Client: The site on this target, a bacterial ACT domain-containing protein, features a phenylalanine on a strand, with more hydrophobic side chains nearby and charged ones around them. Here is the target: MVAKQLSIFLENKSGRLTEVTEVLAKEGVNLSALCIAENADFGILRGIVSEPDKAYKALKDNHFAVNVTDVVGISCPNIPGSLSKVLRFLSDEGVFIEYMYSFANGNTANVIIRPNDMENCIRVLTEKKVDLLAASDLYKL

My starting nanobody, numbered sequentially rather than by an antibody scheme, is: EVQLVESGGGLVQTGDSLRLSCAASGSGSNIFLMAWFRQAPGKQRELVARVSNDGTIKYADFAKVRFTISRDTAKQTVYLQMSSLRPEDTAVYYCAVFDNDPAYWGQGTQVTVSS

Modelled complex:
Amino acid sequence: MVAKQLSIFLENKSGRLTEVTEVLAKEGVNLSALCIAENADFGILRGIVSEPDKAYKALKDNHFAVNVTDVVGISCPNIPGSLSKVLRFLSDEGVFIEYMYSFANGNTANVIIRPNDMENCIRVLTEKKVDLLAASDLYKL
Amino acid sequence: EVQLVESGGGLVQTGDSLRLSCAASGSGSNIFLMAWFRQAPGKQRELVARVSNDGTIKYADFAKVRFTISRDTAKQTVYLQMSSLRPEDTAVYYCAVFDNDPAYWGQGTQVTVSS
């Protein structure tokens, strides 16, 4: 249920993202999902990888500032309204989403959620019978 | 919920040293990264140096020789020792901390280096 996301600080310079992907490739670590949060001062790369502990060590050895962040993944139908229904469940219970990102996989959408309250988030999702992804499934995407 | 207080800025002469400090409160042990940025008049804010909770440090090229960043994890405080100051170091220096997103910023402390 709770999965490890890498959160990687990127200096506001070109080529840093490329370097991250090259480090992962050299270690044989697949990058299954990602998003980048950027502003004028810096970027944060958020990524789900096939081997989080291995990736963390490799990035640290290459002098990246990297953190491991807890996230939860869900699967919902890739149709209009399916995600908004889930988001309504969470908001009605006071669960705030710090950020999220998604990607389609055929007829489904996989959604990665960073909530303010992980325990309450998982409780609500479970009670509403939302399809929670196992962490191991997220790493194999 | 993290509050940052910078101190140590001021007016100095070329060649002088200054030590900036920044204390974080309200975050506990979750601060992943502490950093110094600076903004000169009319320029974009730029990274000076950063230090992560495991002690990993990186400097901007202009800072590598003359500046030293350090962190006291117990006090949640980051320091910037600046040596051999030059007029081009004149800027507002900002403390920033990163705690799982979002970043928190201090109000800034002015450093002015006269020739």

Consultant: Every structure and outcome here is computed, judged from a predicted interface with no laboratory measurement behind it. At the start, the binder's Leu33, Arg50 and Phe98 meet that phenylalanine, the target's Phe9, while framework residues contact the target's Asp41.

Client: Quick sanity check on F32K, S52G, F98N and D101M together: gain, loss, or wash?

Consultant: A large predicted loss. The binder's Phe32 in CDR1 lies against the target's Ala65, Val66 and Asn67, and Ser52 in CDR2 grazes target Lys60. In CDR3, Phe98 covers target Phe9 and Phe42, while Asp101 touches target Ile44 and pairs with Arg46. The mutant has no reliable placement. Losing both aromatic rings may be responsible, but no mutation is isolated.

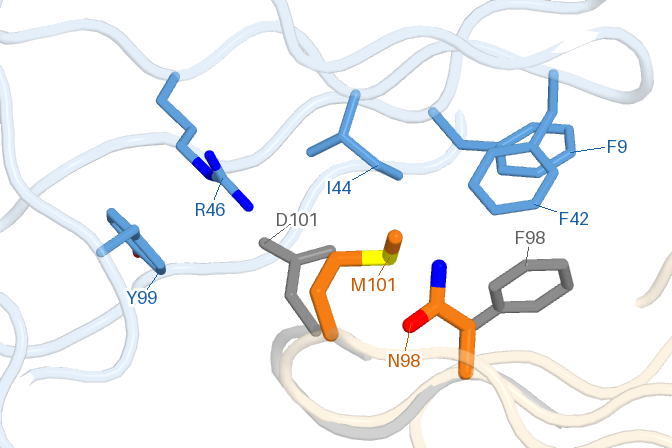
D101M and F98N overlaid on the earlier pose near target Phe9, Phe42, Ile44 and Arg46, with old side chains gray, new ones orange and target residues blue. In every panel, a dashed line is a polar contact in that particular model; the text goes by what most predictions agree on, which may be fewer bonds.

Client: Does D54Y weaken the interaction?

Consultant: No, it is predicted to tighten. Asp54 in CDR2 forms a salt bridge with the target's Lys60. Tyrosine instead rests against that lysine and hydrogen-bonds to the target backbone at Phe64 and Val66, and binder Thr56 gains contact with target His63. A ring with a hydroxyl tip apparently offers more than the charge does, even though binder Lys58 loses its salt bridge to target Glu11. This mutant becomes the current lead.

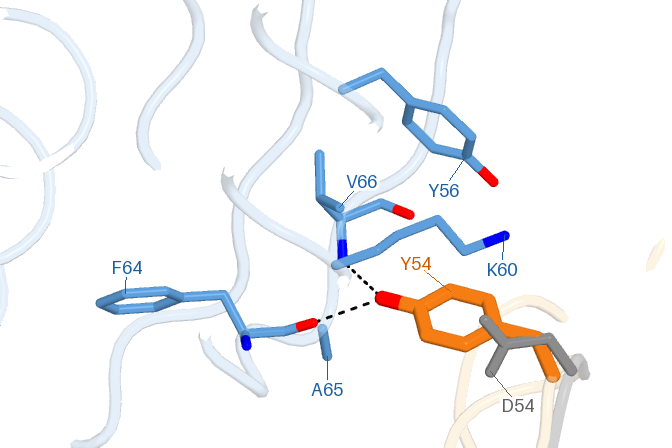
D54Y beside target Tyr56, Lys60, Phe64 and Val66.

Client: Does the L33W mutant enhance binding?

Consultant: No, predicted binding falls sharply. Leu33 in CDR1 sits against the target's Phe9 and Ala65, and with tryptophan there is no dependable pose. The space probably cannot take so large a ring.

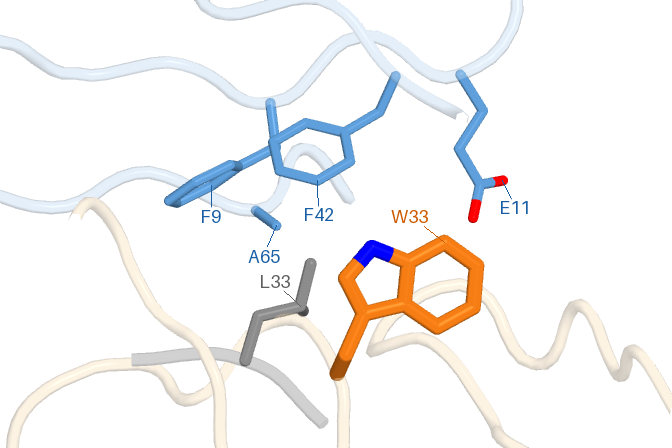
L33W near target Phe9, Glu11, Phe42 and Ala65.

Client: Gain, loss, or wash for F32L, L33M, R50Y and F98A?

Consultant: A predicted loss. The binder's Leu32 adds target Ser7 and Phe9 to its neighbors, and Met33 trades target Ala65 for Phe42. In CDR2, Tyr50 replaces arginine's salt bridge to target Glu11 with a hydrogen bond and touches Phe9. Ala98 keeps target Phe42 but no longer reaches Phe9. New contacts may not make up for lost aromatic bulk, though the effects cannot be separated.

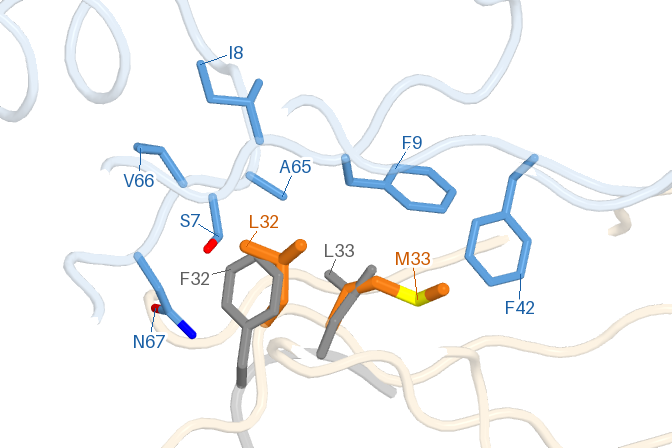
F32L and L33M among target Ser7, Phe9, Phe42, Ala65 and Asn67.

Client: Does Y54Q weaken the interaction?

Consultant: Yes, in the prediction it does. Glutamine still lies along the target's Lys60 and hydrogen-bonds to it, but tyrosine's bonds to the target backbone disappear. As with the original aspartate, a polar partner for that lysine seems a poor substitute for the ring and its reach.

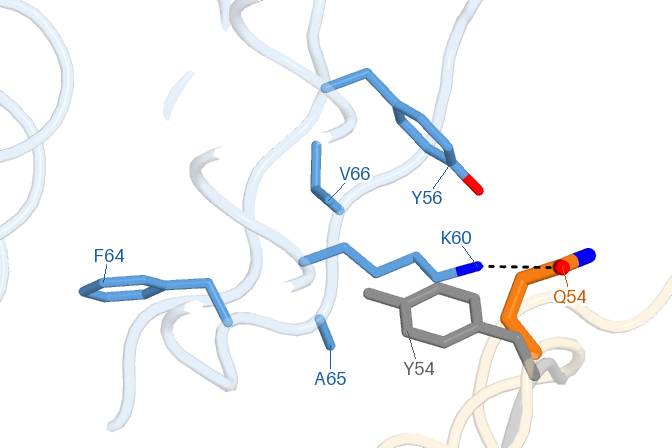
Y54Q beside target Lys60, Phe64 and Val66.

Client: Does L33P enhance binding?

Consultant: No, expected binding is much weaker. Leucine's fit against the target's Phe9 and Ala65 gives way to no trustworthy arrangement. Proline is shorter, lacks a backbone NH and may distort the end of CDR1.

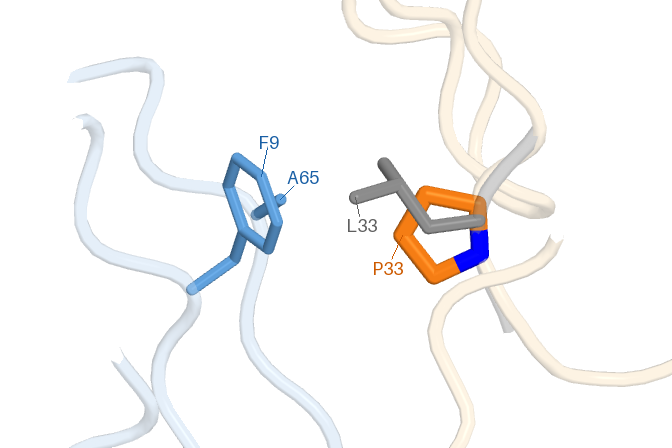
L33P superimposed on the earlier pose, beside target Phe9 and Ala65.

Client: Quick check on L33P with R50S, F98Y and N100T: gain, loss, or wash?

Consultant: A large computed loss, again without a settled pose. Besides Leu33, this changes the binder's Arg50, paired with target Glu11, Phe98, on target Phe9 and Phe42, and Asn100 in CDR3, which only skims the target. Proline alone does similar damage, so we learn little about the other mutations.

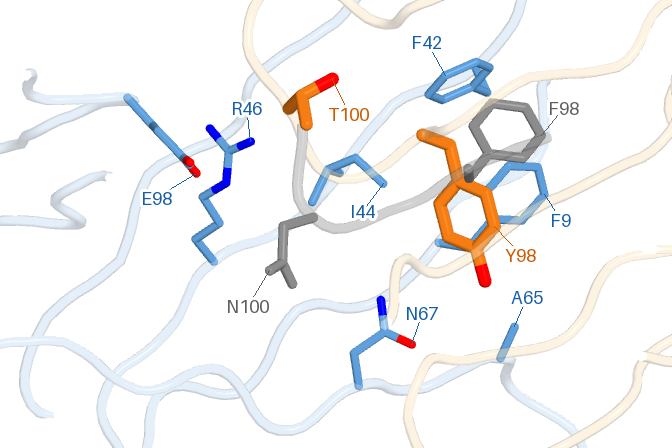
F98Y and N100T near target Phe9, Phe42, Ile44, Asn67 and Glu98.

Client: Does R50E weaken the interaction?

Consultant: No, the predicted interaction is essentially unaffected. The binder's Arg50 pairs with target Glu11 but also sits near the positive Arg16. Glutamate touches target Phe9 and faces a like charge in Glu11, while binder Lys58 takes over the salt bridge. That compensation may explain why reversing the charge matters so little. The current lead stays.

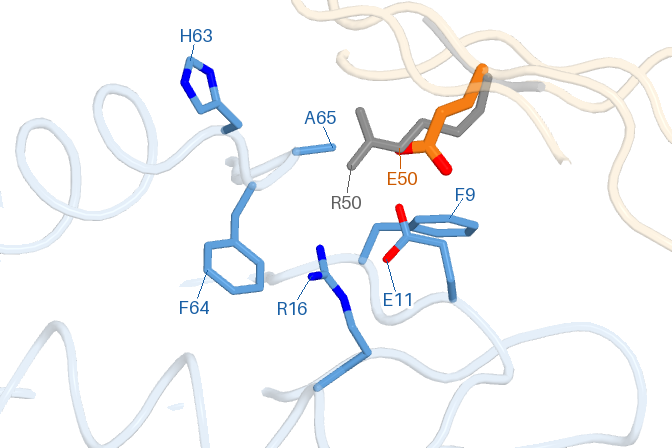
R50E near target Phe9, Glu11 and Arg16.

Client: Does the F32W mutant enhance binding?

Consultant: Yes, the prediction improves. Tryptophan keeps phenylalanine's contacts with the target's Ala65, Val66 and Asn67, and extends to Phe9 and Ile44. The broader ring probably buries more hydrophobic surface, with room that neighboring position 33 seems to lack. The current lead now carries F32W and D54Y.

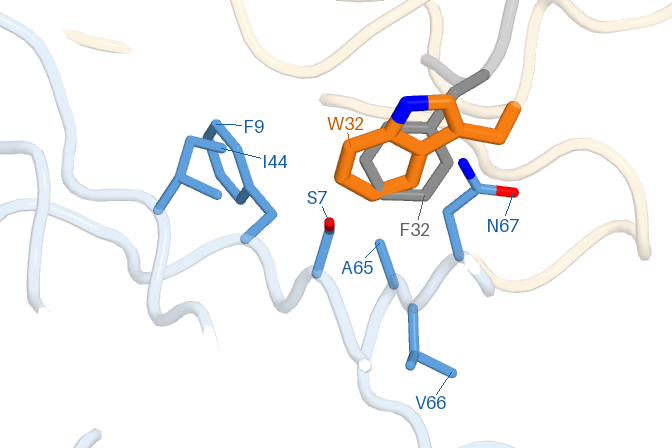
F32W against target Phe9, Ile44, Ala65, Val66 and Asn67.

Client: And S52D: gain, loss, or wash?

Consultant: A loss, as modelled. The binder's Ser52 just brushes target Ala65. Aspartate makes a salt bridge with target Lys60, but binder Tyr54 gives up its backbone bonds to target Phe64 and Val66 and bonds to the target's Tyr56 instead. The new charge pair seems to cost a better arrangement next door.

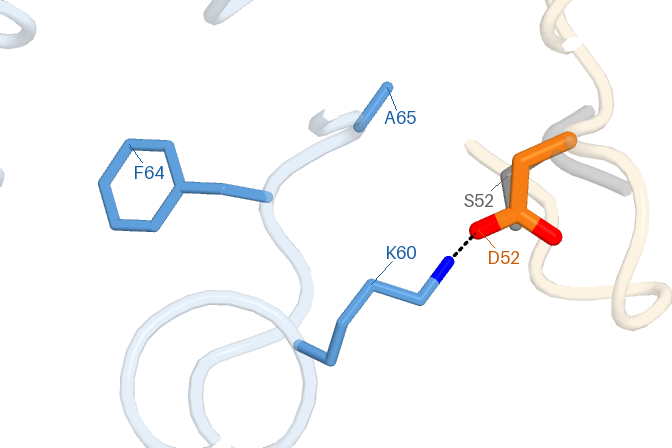
S52D near target Lys60, Phe64 and Ala65.

Client: Does N53D weaken the interaction?

Consultant: No, the computed interaction is about the same. Neither asparagine nor aspartate at this CDR2 position keeps in contact with the target, so the added charge presumably has little to act on. It is not carried forward.

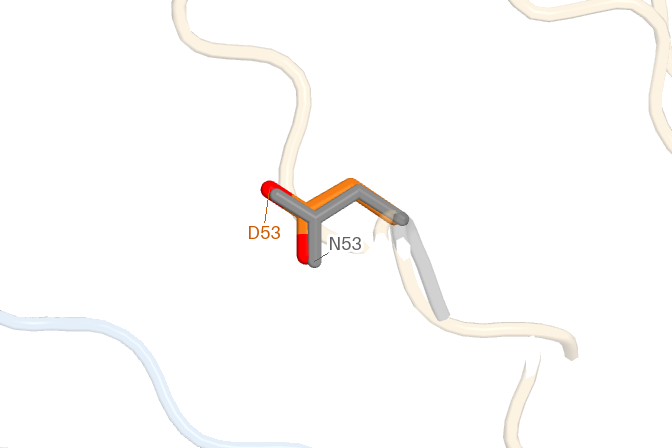
N53D, with no target residue close enough to draw.

Client: Do R50Q, Y54E, F98W and N100D together enhance binding?

Consultant: No, they reduce predicted binding. The binder's Gln50 touches target Phe9 but drops arginine's links to Glu11 and the His63 backbone. Glu54 pairs with target Lys60 and forfeits tyrosine's backbone bonds. Trp98 keeps target Phe9 and Phe42 but loses Ile44. Asp100 gains a salt bridge to target Arg114 while approaching the negative Glu98. Losing binder Tyr54 is a plausible cause, given Y54Q, but this mutant cannot establish that.

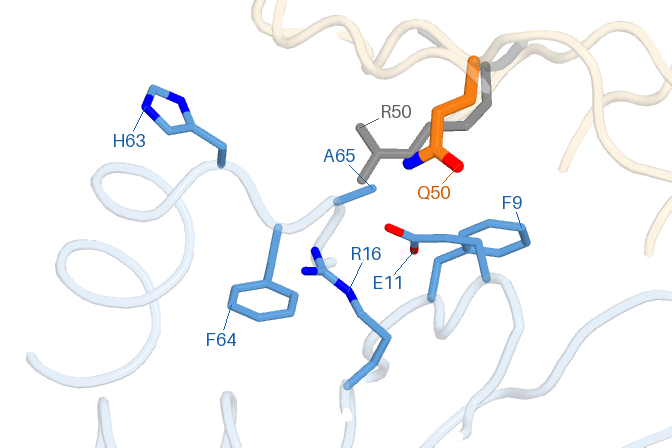
R50Q near target Phe9, Glu11, Arg16 and His63.

Client: Sanity check on N100G: gain, loss, or wash?

Consultant: A predicted wash. The binder's Asn100 only grazes target Glu98 and Arg114, and glycine only grazes target Asn67. The side chain seems to contribute little, and the current lead keeps its asparagine.

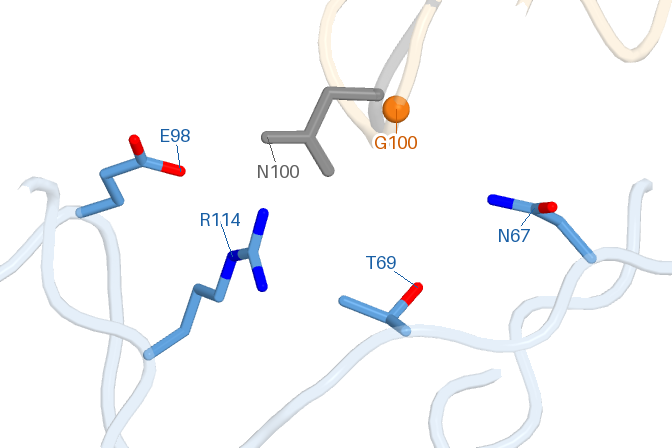
N100G near target Asn67, Thr69, Glu98 and Arg114.

Client: Do L33Y, R50V, Y54I and T56D weaken the interaction?

Consultant: Yes, predicted binding drops steeply. The pose shifts, with binder Tyr33 spreading over target Phe9, Ile44 and Ala65 through Asn67 and making backbone hydrogen bonds, while binder Trp32 loses target Phe9, Ile44 and Ala65. Val50 touches target Phe9 without arginine's polar links. Ile54 leaves target Lys60 for the target's Tyr56, and Asp56 in CDR2 leaves target His63 to bond with that same tyrosine. The bulky Tyr33 may displace Trp32, though the other mutations could contribute.

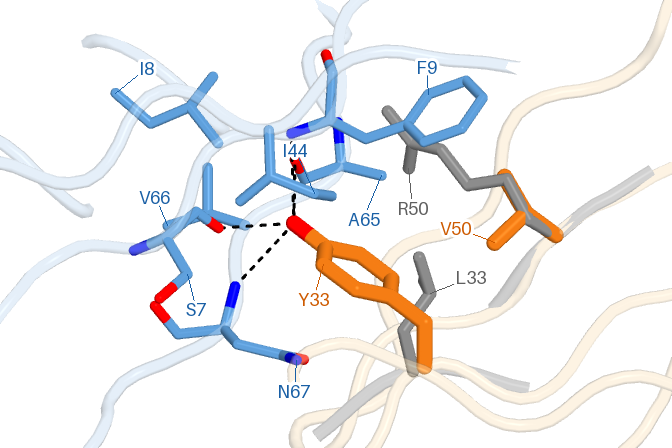
L33Y and R50V, with the old binder laid onto the new pose, near target Ser7, Phe9, Ile44, Ala65 and Asn67.

Client: Does the mutant with T56Y, K58R, P102D and A103V enhance binding?

Consultant: Yes, it is predicted to bind better. In CDR2, the binder's Tyr56 keeps threonine's contact with target His63 and adds Lys60. Arg58, like the lysine before it, is near the positive target Arg16, but now lies against it and hydrogen-bonds to the target backbone at Asn62 and His63. In CDR3, position 102 stays clear of the target, and Val103 touches target Phe42 as alanine does. Binder Asp101 switches from target Arg46 to Arg114, and binder Asn30 bonds to target Asn67. The CDR2 contacts may explain the gain, but none is tested alone. All four mutations join the current lead.

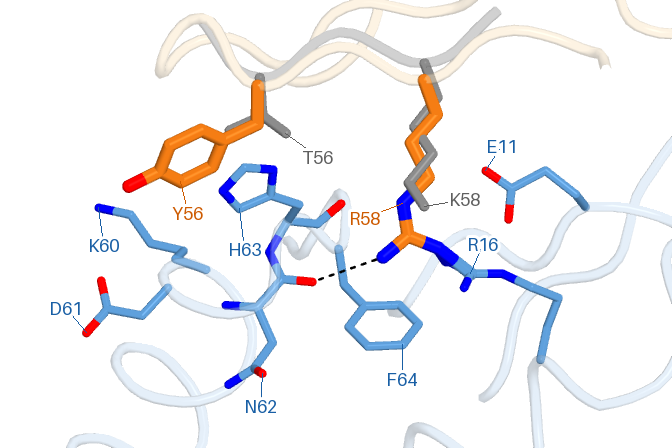
K58R and T56Y near target Arg16, Lys60, Asn62 and His63.

Client: Gain, loss, or wash with R50H?

Consultant: A wash in the prediction. Histidine gives up arginine's links to target Glu11 and the His63 backbone, but touches Phe9 and ends the like-charge encounter with Arg16. Binder Tyr56 picks up a bond to that His63 backbone. The exchanges appear to balance, and Arg50 stays.

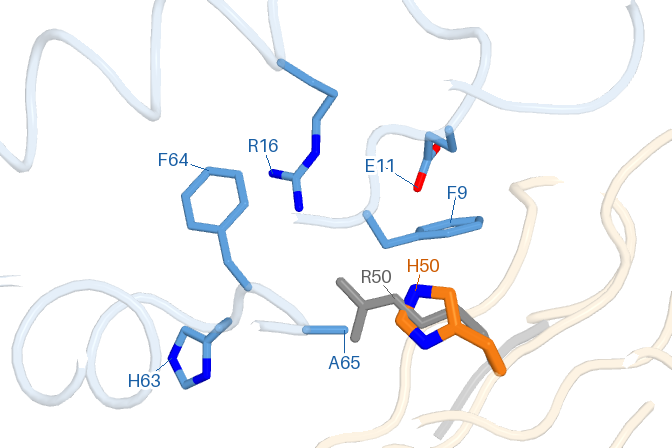
R50H near target Phe9, Glu11, Arg16 and His63.

Client: Does F98Y weaken the interaction?

Consultant: No, the modelled interaction is essentially unchanged. Tyrosine preserves the ring's contacts with target Phe9 and Phe42 and adds Ile44, while binder Asp101 loses its hold on target Tyr99. The hydroxyl seems tolerated without net benefit, so the binder keeps Phe98.

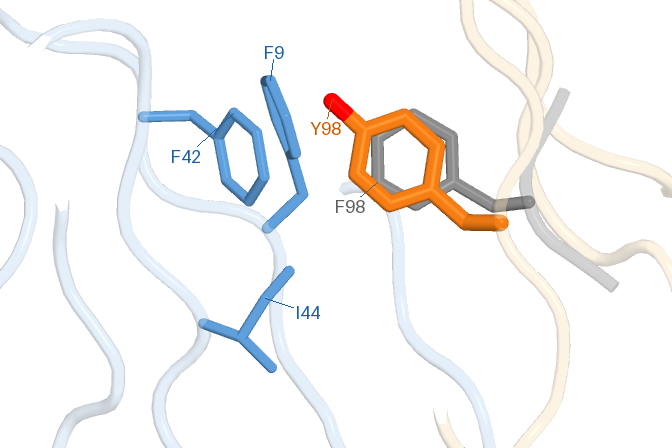
F98Y against target Phe9, Phe42 and Ile44.

Client: Which design comes out best overall?

Consultant: The one carrying F32W, D54Y, T56Y, K58R, P102D and A103V, which has a confident modelled interface and is predicted to bind far better than the start: EVQLVESGGGLVQTGDSLRLSCAASGSGSNIWLMAWFRQAPGKQRELVARVSNYGYIRYADFAKVRFTISRDTAKQTVYLQMSSLRPEDTAVYYCAVFDNDDVYWGQGTQVTVSS

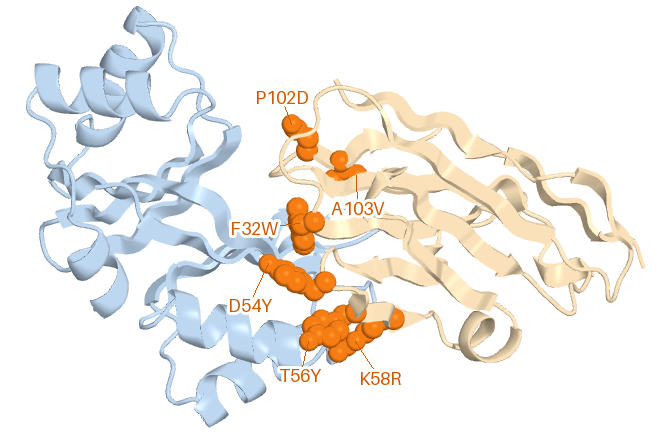
The whole final complex, with the target pale blue, the binder pale orange and side chains that differ from the start as orange spheres.

Client: What does this target want from a binder?

Consultant: The predictions favor hydrophobic cover for the target's Phe9, Phe42, Ile44 and Ala65 through Asn67. On the binder, that means tryptophan at 32, leucine at 33 and phenylalanine or tyrosine at 98. They also favor tyrosine at 54, against target Lys60, although its backbone hydrogen bonds are not evident in the final model. Binder Tyr56 and Arg58 suit the target loop around His63, with support only as part of a group. Throughout the favored designs, framework Phe37, Arg45 and Trp105 are retained, meeting target Asp41.

Binder positions 50, 53 and 100 look tolerant of the substitutions tried singly. The predictions argue against proline or a large ring at 33, against stripping the aromatics from 32 and 98 together, and against pursuing a salt bridge to target Lys60 at the expense of the binder's Tyr54.